Designing a minibinder for a phage terminase small subunit

The surface this binder covers is mostly helical, with leucine, isoleucine and methionine side chains lying among charged and polar ones. It belongs to the P27 family phage terminase small subunit from Clostridioides mangenotii. The 65-residue minibinder starts out meeting it mainly through its first and third helices. All structures and binding effects described here are computed, not measured.

Target sequence: MAAKKENEILKTREKIEKALIDQLEKKGQYKEPFADLVQRYMKMWDTTIALEQNVEEYGVMFDTERGVKKNDAVNQLMQMNKQMLILLDKLNITTDKVKADDGCDI

Starting binder sequence: DDESLKEQIKSLLPYLEEKAKKKGASPKAIKKIEKLVKKAYKDGGNPLALLKVFREAMIILAESA

In silico complex, binder last:
């Protein structure tokens, strides 16, 4: 059960990484600094998986030796997701096969 | 507090749909994201469930080619 879920996570990770690389290669941009940005995106994605697992195991409140502390992982997930969207924008990833629209800046 | 966080997550979901449209994602990808957004908005689950829906939409957005 746990091994099957972990395998699905790894398959999804490979798909995302491949898609980002393939899109950059189409533009002749799979080189530095964009190759590093793909690695950073994949690290951030791994972090979101770990944060989700943390909240699933420990809940919203975190027991520490200093007392009860709020688990901020949910808010961190939200902030991480927002940063990952920005990173996708920096990678200039688009599905437009015709031409890029300069007005698509966020 | 949980209610406030749910509202923040729900407000971000339409942003994903808008971004996919602006970047020219395939109609199939946009439809999938729209379904996820509608489901999350209707069900209004706990914050973690909503964030997982957000992650699913992010995967679709990243994979759109």

1. Q: What does L12I/K23A do to the starting design? A: Predicted affinity decreases, so the start remains the parent sequence. Binder Leu12 originally rests against target Lys82, while binder Lys23 only grazes target Asp96. The mutant cannot be placed reliably on the target, and neither substitution can be blamed alone.

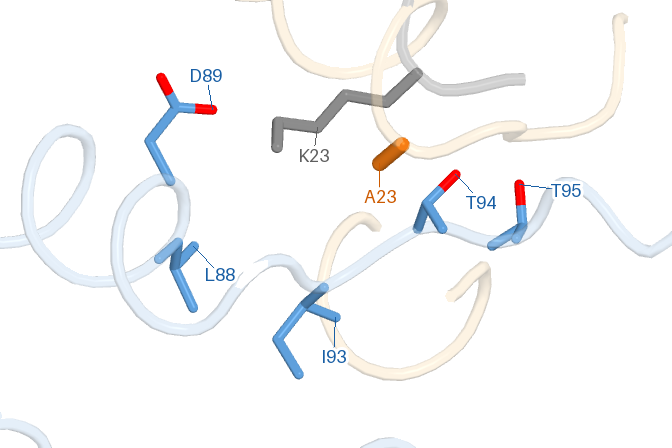
K23A overlaid on the parent's pose, with the old side chain gray, the new one orange and target residues, including Leu88 and Asp89, blue. These views use one predicted model apiece and draw its polar contacts as dashes; the description keeps to bonds found in a majority of the models.

2. Q: How does A65D fare? A: It is expected to hurt badly and is dropped. The binder's terminal Ala65 only brushes target Gln23, and the mutant's binding position is uncertain, so the contacts do not explain so large a loss.

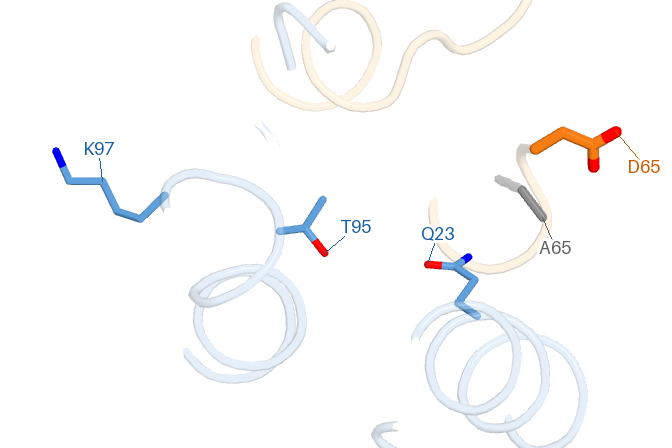
A65D with target Gln23, Thr95 and Lys97.

3. Q: What happens with A62Q? A: The mutant underperforms in silico and is set aside. Binder Ala62 sits against target Leu88 and hydrogen-bonds through its backbone to target Gln23. Glutamine may be too bulky for that close approach, though no dependable model of the mutant complex confirms this.

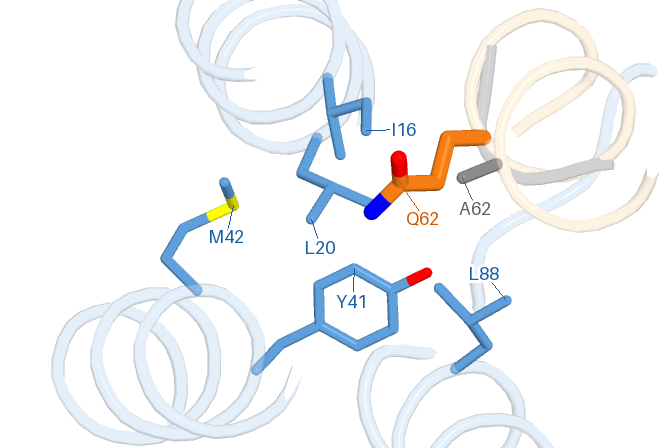
A62Q overlaid on the parent's pose, with target Leu20, Tyr41 and Leu88.

4. Q: What is the effect of L5F/Y15P/K52R/E63D? A: Predicted affinity decreases, and the parent sequence stays. Binder Leu5 and Tyr15 originally touch target Val74 and Leu85, while binder Lys52 and Glu63 form salt bridges with target Glu56 and Lys15. Proline could disrupt the first helix, but the mutant's placement is unclear and any of the substitutions might contribute.

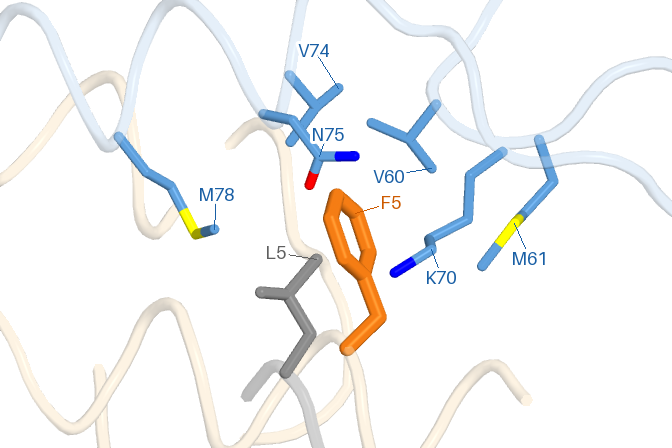
L5F with target Val60, Val74 and Met78.

5. Q: And E63V on its own? A: This mutant outperforms in silico and becomes the parent sequence. The binder gives up its salt bridge to target Lys15, and its new Val63 nestles against target Lys15, Ile16 and Ala19. Covering this largely nonpolar patch seems to be worth more than the charge pair.

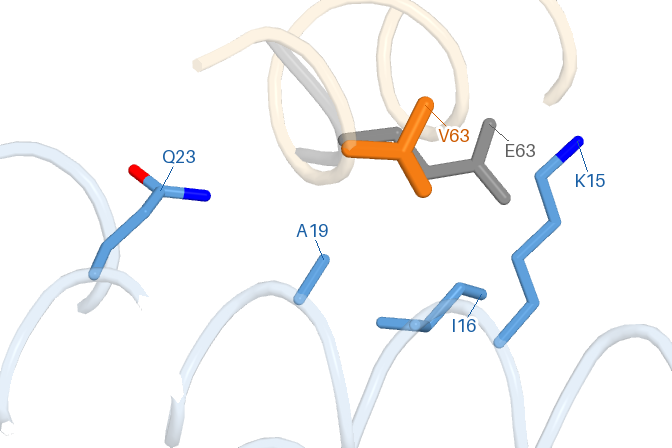
E63V with target Lys15, Ile16 and Ala19.

6. Q: What follows from R55I? A: Predicted affinity decreases sharply, so arginine stays. Binder Arg55 lies against target Glu52 and forms a salt bridge with it. Isoleucine has neither the charge nor the reach, which may be why the mutant finds no well-defined binding position.

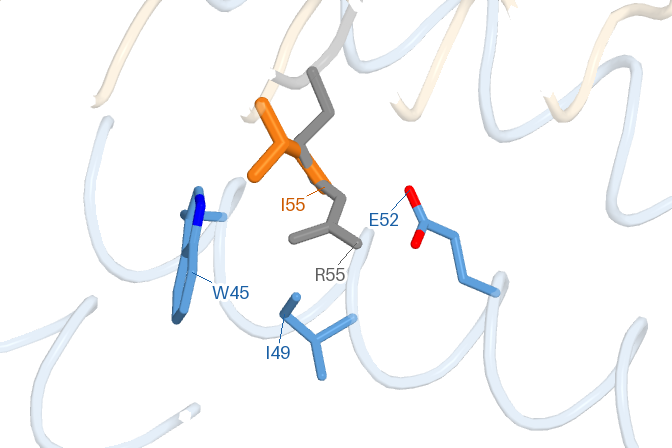
R55I overlaid on the parent's pose, with target Trp45, Ile49 and Glu52.

7. Q: How does L12I/K22R/I59T/A65L compare with the parent sequence? A: The combination is expected to help, and all four substitutions carry forward. Binder Leu65 lies against target Gln23 and Asn92, whereas alanine only skimmed target Lys26. Binder Thr59 keeps the contact with target Ile16, binder Ile12 just grazes target Met78 and Lys82, and binder position 22 still has no lasting partner. New packing elsewhere includes binder Leu48 against target Glu52. The larger terminal side chain may contribute, but no single substitution can take the credit.

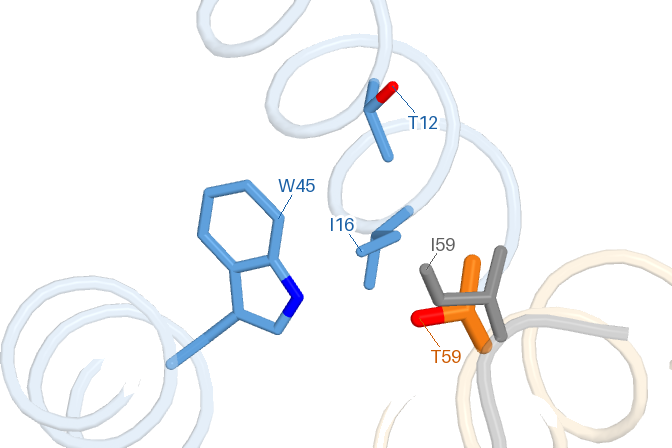
I59T with target Thr12, Ile16 and Trp45.

8. Q: What does L16V do? A: It underperforms in silico and is not kept. Binder Leu16 leans on target Leu85, which the shorter valine scarcely reaches. Hydrogen bonds from binder Gln8 to target Lys82 and from the binder's Leu51 backbone to target Asn81 also disappear, suggesting a wider shift in fit.

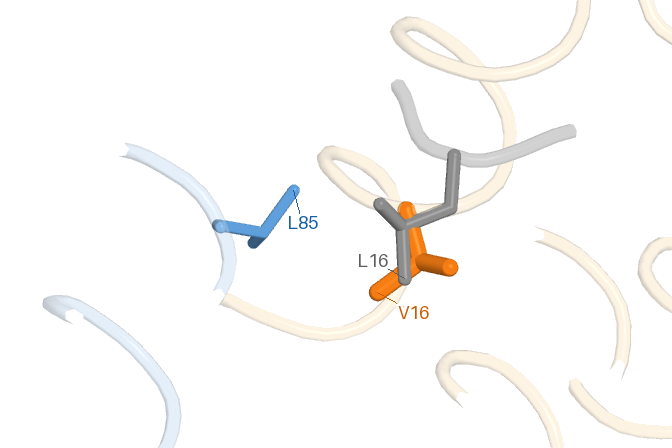
L16V with target Leu85.

9. Q: What comes of P47V? A: Predicted affinity increases, and the substitution joins the parent sequence. Binder Pro47 hardly meets target Val74, whereas valine settles against it. This nonpolar pairing plausibly outweighs the packing lost between binder Leu51 and target Val74, and between binder Lys19 and target Asp89.

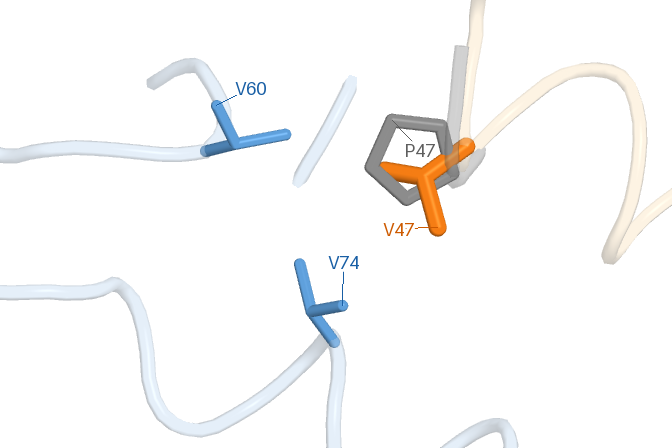
P47V with target Val60 and Val74.

10. Q: How does L61V/L65E perform? A: The pair outperforms the parent sequence in silico, and both are kept. Binder Val61 fits against target Leu88, which leucine only brushed. Binder Glu65 retains the contact with target Gln23 and adds a salt bridge to target Lys26. Binder Lys23 and the Ser64 backbone gain hydrogen bonds to target Gln23, although binder Leu16 eases away from target Leu85. This mutant alone cannot separate the two effects.

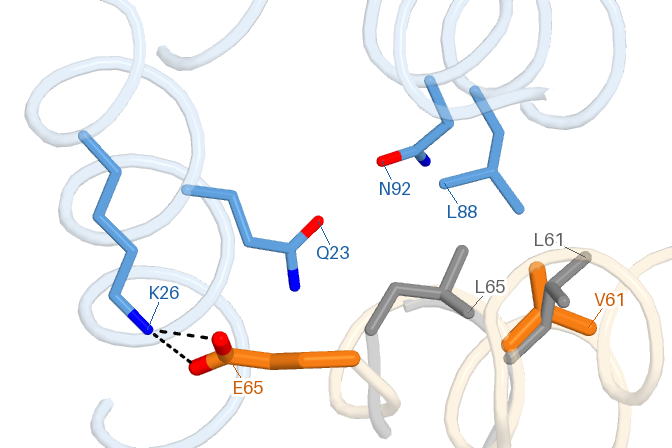
L61V/L65E with target Gln23, Lys26, Leu88 and Asn92.

11. Q: What about L5D? A: It is expected to hurt, so leucine remains. Binder Leu5 covers target Met78, while aspartate instead pairs with target Lys70. Binder Asp2 loses its own bridge to that lysine, and binder Leu51 loses contacts with target Met78 and Asn81. The mutant appears to sacrifice packing merely to swap one salt bridge for another.

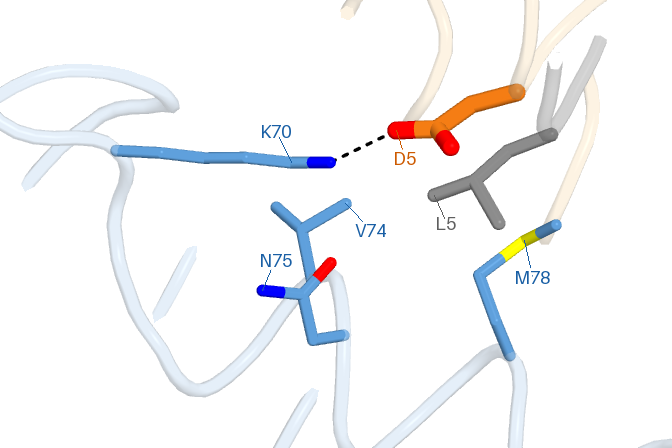
L5D with target Lys70, Val74 and Met78.

12. Q: How does the design respond to F54L? A: Predicted affinity decreases, and the parent sequence stands. Binder Phe54 spans target Met78, Asn81 and Leu85, but leucine reaches only Asn81. The backbone hydrogen bond from binder Leu51 to that asparagine also goes. The broad aromatic ring probably fills a space that leucine cannot.

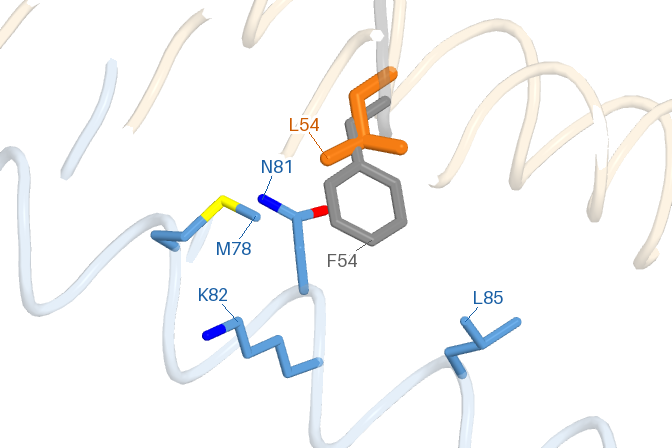
F54L with target Met78, Asn81 and Leu85.

13. Q: What does E65L show? A: Restoring leucine underperforms in silico, so glutamate is retained. Binder Leu65 touches target Gln23 and Ile93 but cannot form the salt bridge to target Lys26. The hydrogen bonds from binder Lys23 and Ser64 to target Gln23 vanish too. Because binder Val61 is unchanged, this isolates a predicted benefit of Glu65, probably from these polar contacts.

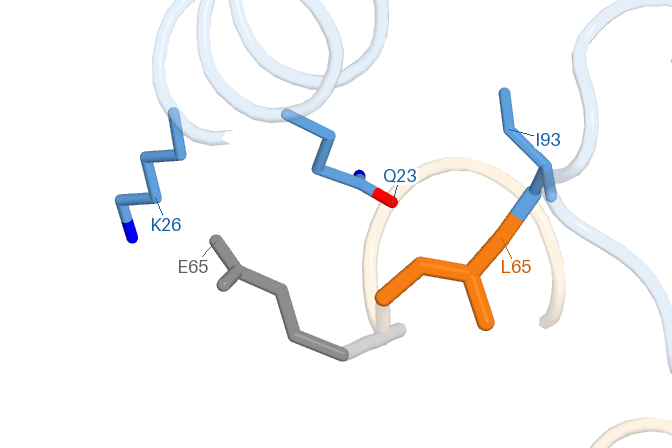
E65L with target Gln23, Lys26 and Ile93.

14. Q: Where does K52L lead? A: The substitution is expected to hurt and is discarded. Like the lysine it replaces, binder Leu52 touches target Glu52, but the salt bridge to target Glu56 is gone. Binder Leu48 also loses contact with target Glu52. This acidic stretch seems to prefer a positive partner.

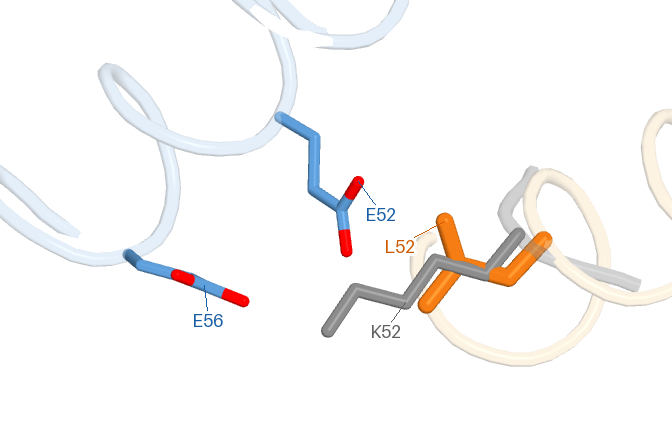
K52L with target Glu52 and Glu56.

15. Q: How does L16V/F54L behave? A: The double mutant underperforms in silico, leaving the parent sequence in place. Binder Val16 now rests on target Leu85, which Leu16 only grazes in this parent. However, binder Leu54 again loses target Met78 and Leu85, and the valine's contact apparently does not compensate.

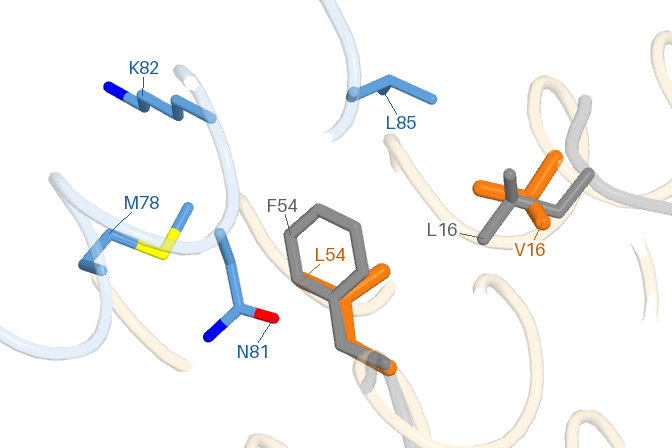
L16V/F54L with target Met78, Asn81 and Leu85.

16. Q: What results from V47A/L48I/K52I/E65D? A: Predicted affinity decreases steeply, and none of the substitutions is kept. Binder Ala47 scarcely reaches target Val74, and binder Ile48 keeps target Val55 but loses Glu52 and Glu56. Binder Ile52 cannot form the bridge to target Glu56, while binder Asp65 has no stable contact, perhaps because it is shorter than glutamate. The losses probably add up, though their shares are unknown.

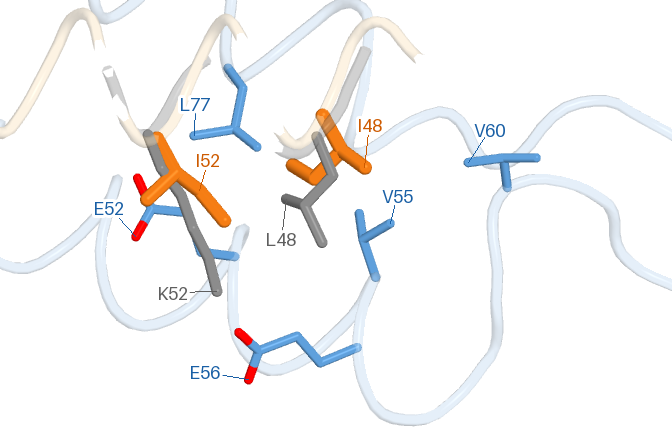
L48I/K52I with target Glu52, Val55 and Glu56.

The best design overall is mutant 10, which carries L12I/K22R/P47V/I59T/L61V/E63V/A65E relative to the start. It far outperforms the starting design in silico, and its interface is predicted with confidence.

Final binder sequence: DDESLKEQIKSILPYLEEKAKRKGASPKAIKKIEKLVKKAYKDGGNVLALLKVFREAMTIVAVSE

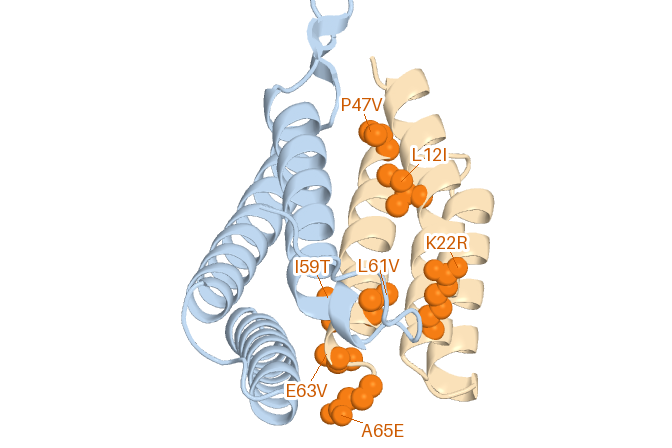
The final complex, with the target pale blue, the binder pale orange and side chains that differ from the start as orange spheres.

The predictions favor a nonpolar center on the binder's third helix. Binder Leu51, aromatic Phe54, Met58 and Val61 cover the target helix bearing Met78, Leu85 and Leu88, supported by binder Leu5, Ile9 and Tyr15 from the first helix. Valine suits binder position 47, against target Val74, and binder position 63, against target Ile16 and Ala19.

Around that center, they favor long side chains of complementary charge: binder Arg55 for target Glu52, binder Lys52 for target Glu56, and binder Glu65 for target Lys26. At binder position 62, whose backbone bonds to target Gln23, alanine is preferred over glutamine. The binder changes they advise against are replacing Lys52 or Arg55 with nonpolar residues, shrinking Leu16 or Phe54, and placing aspartate at position 5 or 65.